The binder covers an exposed strand of its target, the Helicobacter hydrogenase maturation factor HypA, along with part of a second strand and the end of a helix where it runs into a loop. This surface mixes hydrophobic and acidic side chains with backbone groups available for hydrogen bonding. All structures and outcomes described here are computed, not measured.

Target sequence: MHEYSVVQSFIELCGDYVRENDCQRVLEAKVKVGILSGIELGLFERALETFKVGSVLENAKIEYITQPLVLECRECGEVSETSKHLVQCPKCQSSEVKILDGEEMTLLHLEME

Starting minibinder, 75 residues: MIEVIVKVVNGTSFELKRIRAFIRELEREFGVEIRLIKVIGEEPYVLIEINGAKRLAKNVDEGMEFLEEDLRRAQ

Predicted starting complex, target first:
């Protein structure tokens, strides 16, 4: 499953940070999930609760933030935010837009000791 | 029991070694345990918390100064 492999990669990333910083465990994590990331947040969260047992994340408090699509229109110059999966300027309906945010999962914050 | 927490956000390896050594000196001098929490975030800063009272420092140098100052006041 896609979510399972993403969860395993996330656990590995956090493990790398813990080792690189001479720490033992993660206390808190904040994850930003773009609506166009392809990640189903509910499935990710449930899978992480299962796979985190025995990992650096086992007792971590994990916070999730859903990131809407952020677009900059090349036709009208409008910067907009939308919860729709349509890559189109909401003001002028142009498809000539730049995606500024909403396509990725990002680790915003990691506390470890 | 005095609770002392130091959060170092986006500290370099060198900065973390410096403040860790300083923390060990303060632990010996004041007879307290100081919890060092390493944080990866958006911008660098240091947060000093003593018995729930928080003080924000712009970098490790200022953080070490504030930590010692606030520990002396808490004694």
């Amino acid at each position: 499953m896609h979510e399972y492999s993403v969860v395993q990669s996330f656990i590995e990333l956090c493990g790398d940070y813990v080792r690189e910083n001479d720490c033992q465990r993660v206390l808190e994590a904040k994850v930003k999930v773009g609506i166009l990331s392809g990640i189903e947040l509910g499935l990710f969260e449930r899978a992480l609760e299962t796979f985190k047992v025995g990992s650096v994340l086992e007792n971590a408090k994990i916070e999730y933030i859903t990131q809407p699509l952020v677009l900059e229109c090349r036709e009208c110059g409008e910067v907009s935010e939308t919860s729709k999966h349509l890559v189109q300027c909401p003001k002028c309906q142009s498809s000539e837009v730049k995606i500024l945010d909403g396509e990725e999962m990002t680790l915003l914050h990691l506390e470890m000791e | 029991m005095i609770e002392v927490i130091v959060k170092v956000v986006n500290g370099t390896s060198f900065e973390l070694k410096r403040i860790r050594a300083f923390i060990r000196e303060l632990e010996r001098e004041f007879g307290v345990e100081i919890r060092l929490i390493k944080v990866i975030g958006e911008e660098p800063y240091v947060l000093i918390e003593i018995n729930g009272a928080k003080r924000l420092a712009k970098n490790v140098d200022e953080g070490m100064e504030f930590l010692e100052e606030d520990l002396r006041r808490a004694q």

The binder's second strand pairs with the exposed target strand through backbone hydrogen bonds, from binder K38 to target M112 and from binder I40 to target L110. I40 also packs against target Y17, L110 and M112, while binder I37 rests on target L27 and binder V39 on target E111. Salt bridges join binder K7 to target E111 and binder R35 to target E113. Each step mutates the best design so far, called the baseline, and is judged against it.

## Step 1: K38P

The predicted effect of K38P is that binding gets stronger. The lysine hydrogen-bonds to the backbone of target N21 and lies against C23 and M112. Proline trades that bond for packing on N21 and keeps the rest, including the backbone pairing with M112. Meanwhile, the binder's first helix joins the interface: L16 meets target N21, and R20 hydrogen-bonds to the target backbone at N21 and D22. The compact ring may make room for this helix to approach. K38P enters the baseline.

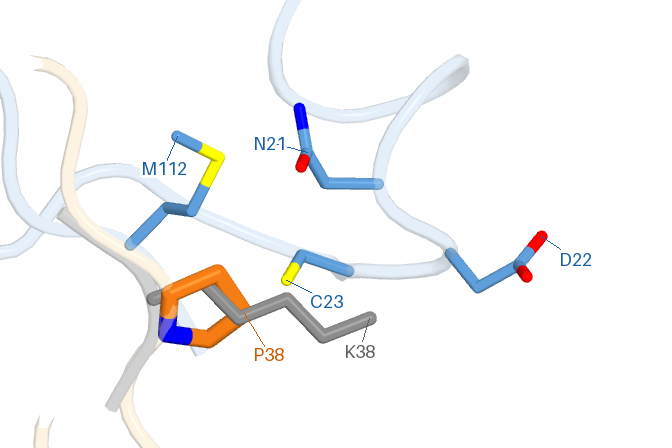
K38P with target N21, D22, C23 and M112, showing the old side chain in gray, the new one in orange and target residues in blue. Throughout, dashed lines are the polar contacts of just the one model drawn; only those that persist from model to model count as bonds in the text.

## Step 2: G41D

G41D seems to enhance predicted affinity. The glycine, in the loop after the binder's second strand, only grazes target L108. Aspartate adds a hydrogen bond to target H109, and its short reach and carboxylate probably suit that histidine. The baseline now carries K38P and G41D.

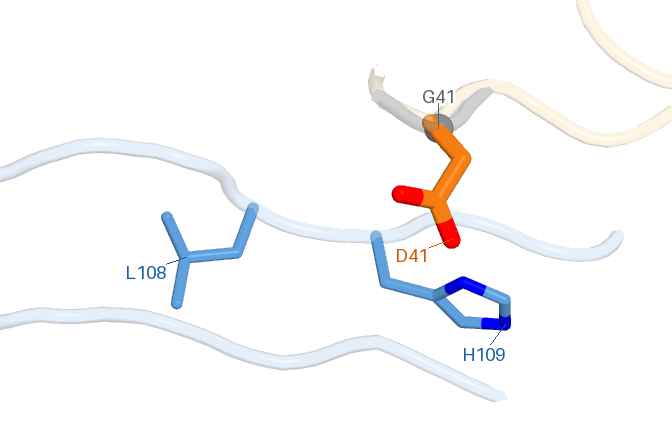
G41D beside target L108 and H109.

## Step 3: L36V, P38K and L47E

If L36V, P38K and L47E are introduced, binding is expected to suffer. Binder position 36 only brushes target M112 and E113 with either side chain, and position 47, in the third strand, makes no lasting contact. Lysine at 38 gains a hydrogen bond to target N21 but loses proline's packing on C23. That loss may matter, though this step cannot separate the three mutations. None is kept.

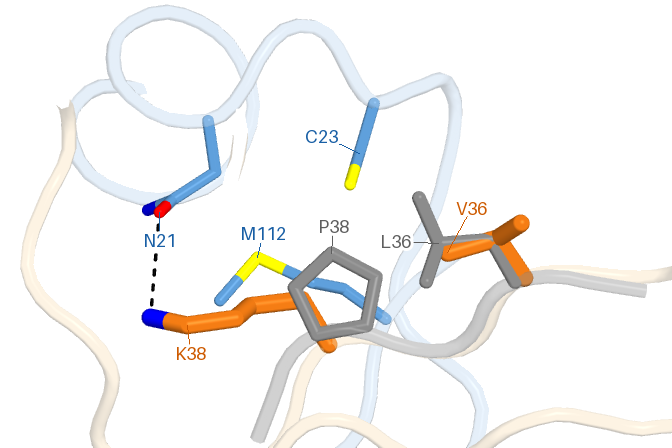
P38K and L36V with target N21, C23 and M112.

## Step 4: R24E

Carrying R24E, the binder is predicted to bind much like the baseline. Neither side chain at this first-helix position holds a contact with the target, which probably explains why reversing the charge matters so little. The baseline keeps R24.

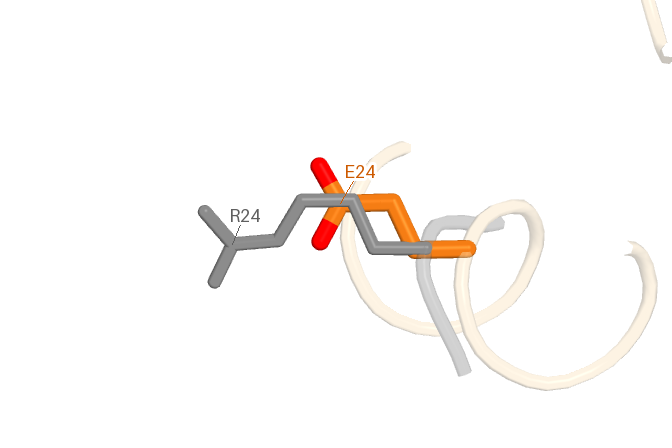
R24E, with no target residue near enough to draw.

## Step 5: G11L

Let's talk about G11L. It hurts modelled binding. This binder loop glycine lightly touches target N21, whereas leucine finds no stable contact. So small a change explains little, but glycine allows backbone angles that leucine disfavors, and the loop may need them. G11 stays.

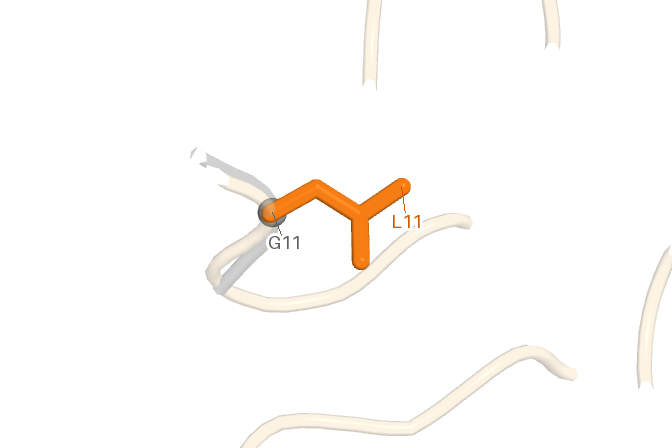
G11L, shown without target residues.

## Step 6: V32I, L56E and A74L

The expected effect of V32I, L56E and A74L is that binding gets neither stronger nor weaker. They sit in a loop, the fourth strand and the second helix of the binder, respectively, and none engages the target before or after mutation. The set appears tolerated but is not carried forward.

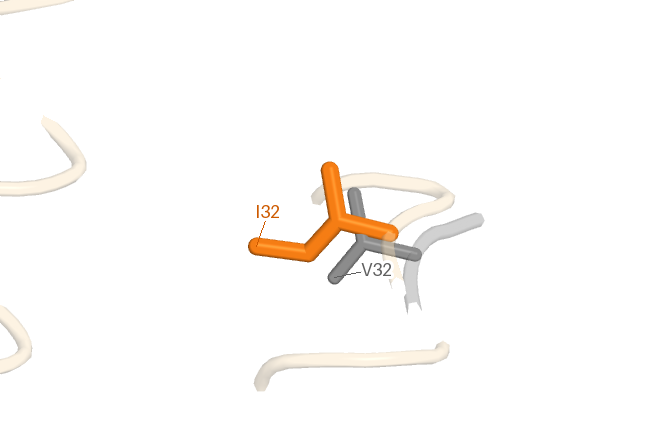
V32I, with no target residue in drawing range.

## Step 7: R35K

R35K seems to diminish computed affinity. Both arginine and lysine form the salt bridge from the binder's second strand to target E113, so the contacts alone do not explain the drop. Arginine's longer reach and flat guanidinium group may give a better fit to the carboxylate. The baseline retains arginine.

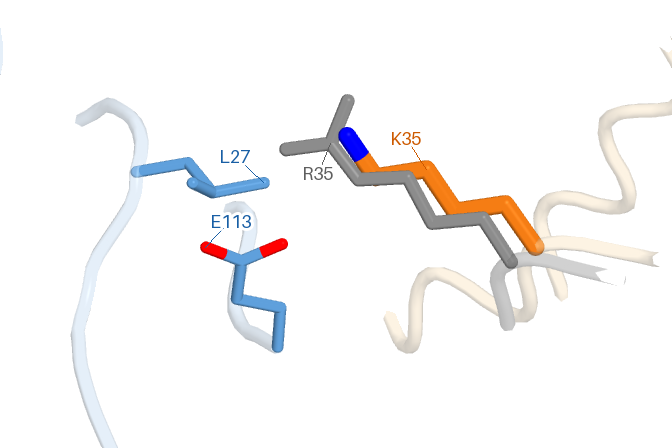
R35K near target L27 and E113.

## Step 8: R35V

If R35V is introduced, the prediction is impaired binding. Valine generally sits well in strands, but it is short and uncharged, and the salt bridge to target E113 disappears with nothing in its place. Together with the lysine result, this suggests that both the charge and the shape of arginine count. R35 stays.

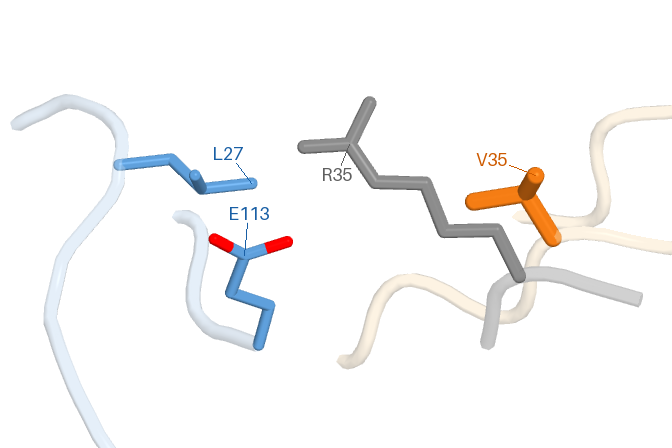
R35V near target L27 and E113.

## Step 9: L16H

Carrying L16H, the binder is modelled as binding worse than the baseline. Leucine and histidine both pack against target N21 from the binder's first helix, so no lost contact accounts for this. A flat, polar ring may simply fit the spot less well than leucine does. The mutation is dropped.

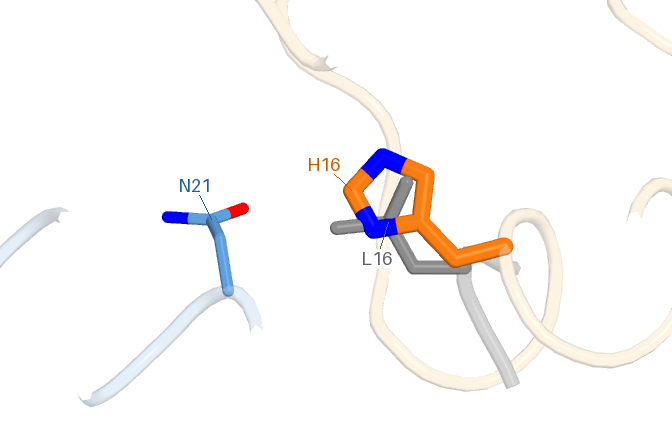
L16H beside target N21.

## Step 10: I37Y, V39Y and D41L

Let's talk about I37Y, V39Y and D41L. Together they hurt predicted binding badly, and the binder can no longer be placed reliably on the target. In the baseline, I37 packs on target L27, V39 packs on target E111, and D41 hydrogen-bonds to target H109. Bulky tyrosines could crowd the paired strands, and a leucine side chain cannot hydrogen-bond, but the share of each is unknown. All three are discarded.

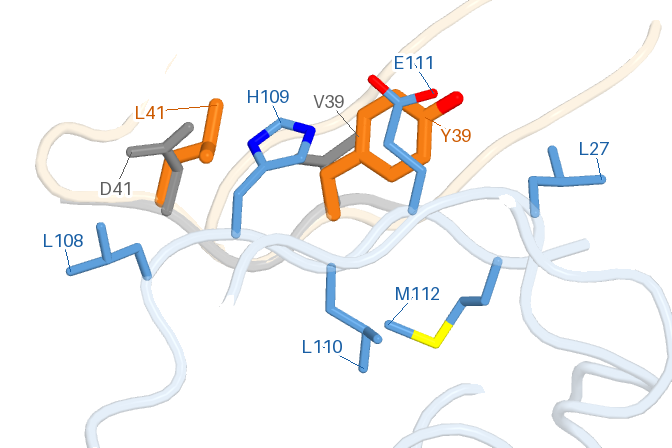
V39Y and D41L laid onto the baseline pose, with target L27 and L108 through M112.

## Step 11: D61E

The computed effect of D61E is that binding stays about the same. The mutation lengthens an acidic side chain in the binder's second helix without altering its charge, and neither version stays in touch with the target. The baseline is unchanged.

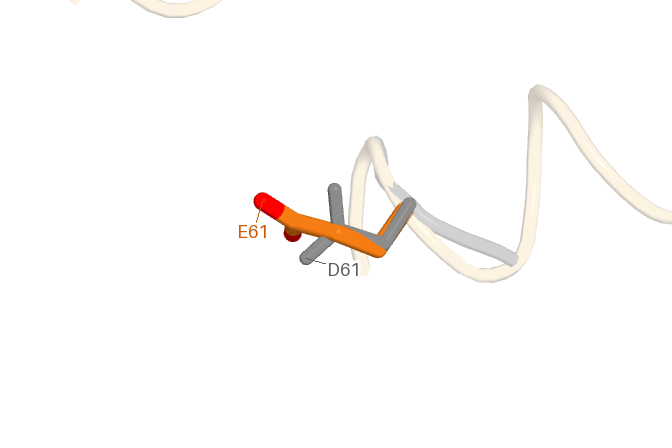
D61E, with no target residue close enough to appear.

## Step 12: P38K

P38K alone seems to lower predicted affinity. Lysine recovers its hydrogen bond to the backbone of target N21 and still packs on N21, C23 and M112, while binder D41 gains packing on target H109. However, binder L16 loses target N21, and binder R20 loses the backbone of N21 and D22. This mirrors step 1 and suggests that proline's value lies in the helix contacts it permits. P38 remains.

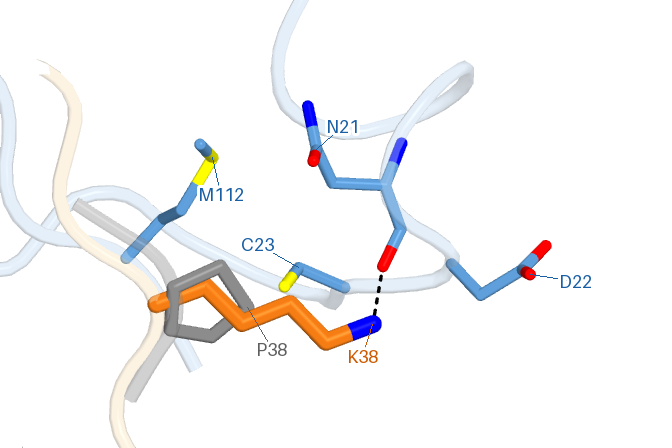
P38K with target N21, D22, C23 and M112.

## Step 13: D41Q

If D41Q is introduced, the computed verdict is severe impairment. Aspartate hydrogen-bonds to target H109, but the glutamine variant yields no dependable bound structure to compare. The penalty exceeds that of having glycine here, so losing the bond is probably only part of the story. The longer, neutral side chain may also fit poorly. D41 is retained.

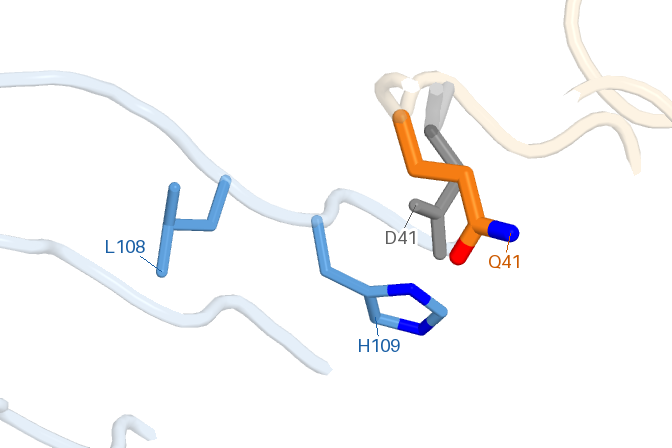
D41Q beside target L108 and H109.

## Step 14: F14E, L47E and E69R

Carrying F14E, L47E and E69R, the binder is predicted to bind better than the baseline. These positions lie in its first helix, third strand and second helix. None makes a persistent target contact before or after, so the contacts offer no explanation. Replacing hydrophobic side chains and redistributing charge might favor the binder's own fold, but no single mutation can take the credit. All three join the baseline.

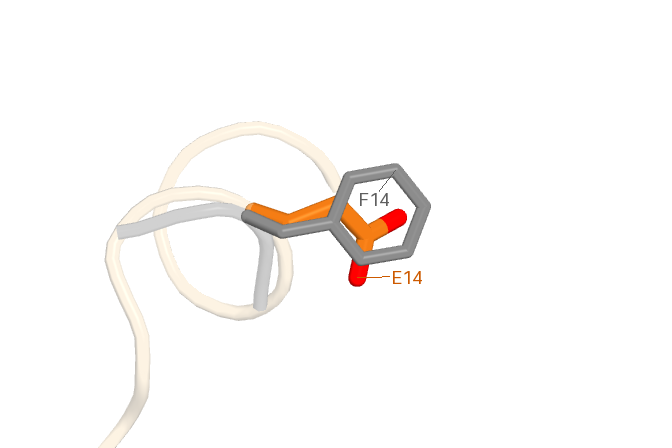
F14E, with no target residue near enough to show.

## Step 15: L16P, P38D and D41G

Consider L16P, P38D and D41G. They greatly weaken modelled binding. Proline at 16 still touches target N21, although prolines tend to distort helices. Aspartate at 38 keeps target C23 and M112 but loses the packing on N21, and it brings negative charge toward an acidic stretch of the target. Glycine at 41 gives up the bond to target H109 and merely skims L108. Any of these could contribute, and none is kept.

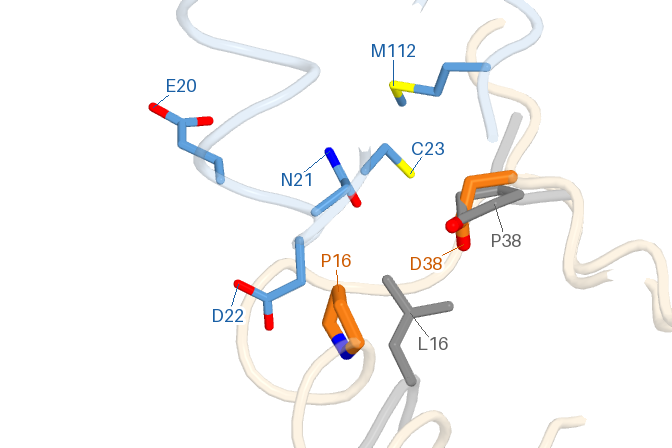
P38D and L16P with target E20, N21, D22, C23 and M112.

## Step 16: L36K

The expected effect of L36K is weaker binding. This second-strand leucine makes only glancing contact with target M112 and E113, and lysine with M112 alone. Binder R20 also loses its hydrogen bond to the backbone of target D22, which hints that position 36 helps set the first helix in place. L36 stays.

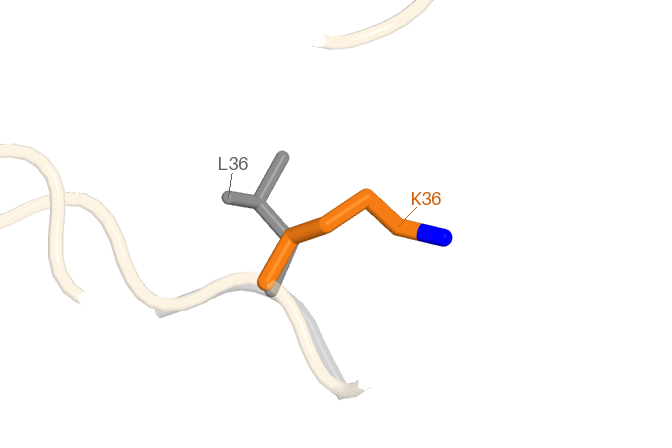
L36K, drawn without target residues.

## Step 17: L16Y, V39L and D41T

L16Y, V39L and D41T seem to diminish predicted affinity sharply. No trustworthy bound arrangement emerges, so the new contacts are unknown. The mutations enlarge the binder side chains that pack on target N21 and E111, and remove the carboxylate that meets target H109. Crowding and lost polar pairing are both plausible causes. The baseline stands.

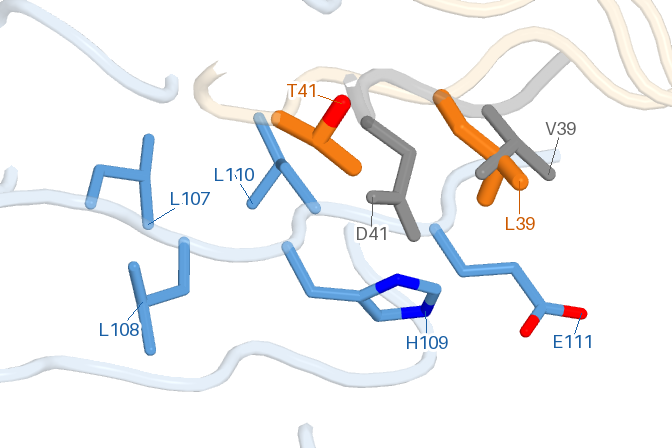
V39L and D41T along target L107 through E111.

## Step 18: R20M

If R20M is introduced, binding is predicted to be heavily impaired. Arginine reaches from the binder's first helix to the target backbone at N21 and D22. Methionine is also long, but its side chain cannot donate hydrogen bonds and settles on no target residue. Backbone carbonyls at the end of a helix often lack partners, which may be why arginine suits this site. R20 is kept.

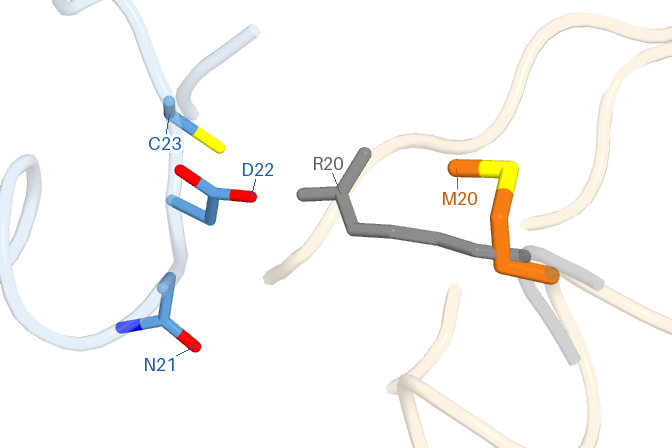
R20M with target N21, D22 and C23.

## Step 19: I37D

Carrying I37D, the binder is expected to bind far worse than the baseline. Isoleucine packs against target L27, whereas aspartate holds no contact, and the binder docks differently. A carboxylate is a poor partner for leucine, and aspartate favors strands less than isoleucine does, so both packing and strand pairing may suffer. The mutation is set aside.

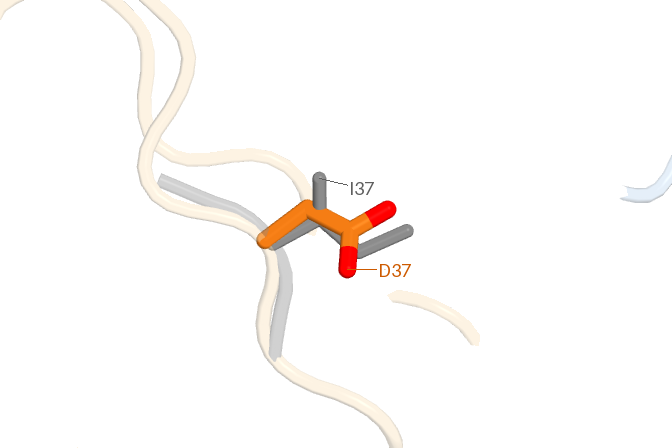
I37D, with the old binder laid onto the new pose and no target residue close enough to draw.

## What the target asks of a binder

The best design is the baseline from step 14, carrying F14E, K38P, G41D, L47E and E69R. It is predicted to bind far better than the starting design, and its interface is modelled with confidence.

Final sequence: MIEVIVKVVNGTSEELKRIRAFIRELEREFGVEIRLIPVIDEEPYVEIEINGAKRLAKNVDEGMEFLERDLRRAQ

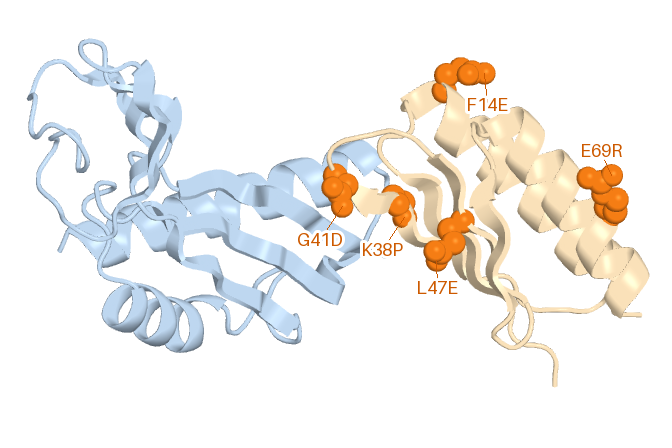
The final complex, with the target in pale blue, the binder in pale orange and side chains that differ from the start as orange spheres.

The predictions favor a binder strand that pairs with the target backbone at L110 and M112 and carries hydrophobic side chains of modest size: I37 against target L27, V39 against target E111, and I40 against target Y17, L110 and M112. Proline is preferred at binder position 38, apparently because it lets the first helix bring L16 onto target N21 and R20 onto the backbone of N21 and D22.

Around this core, they favor specific polar partners: arginine at binder position 35 for target E113, and aspartate at 41 for target H109. Binder K7 pairs with target E111, though neither K7 nor I40 is tested by mutation.

They disfavor a negative charge at binder position 37, the loss of R20, and even mild-looking swaps such as R35K and D41Q. Larger side chains at 37 and 39 look risky, although they are tried only in combinations. G11, L16 and L36 are best left alone. Positions away from the interface allow more freedom, and changing them can still improve predicted binding.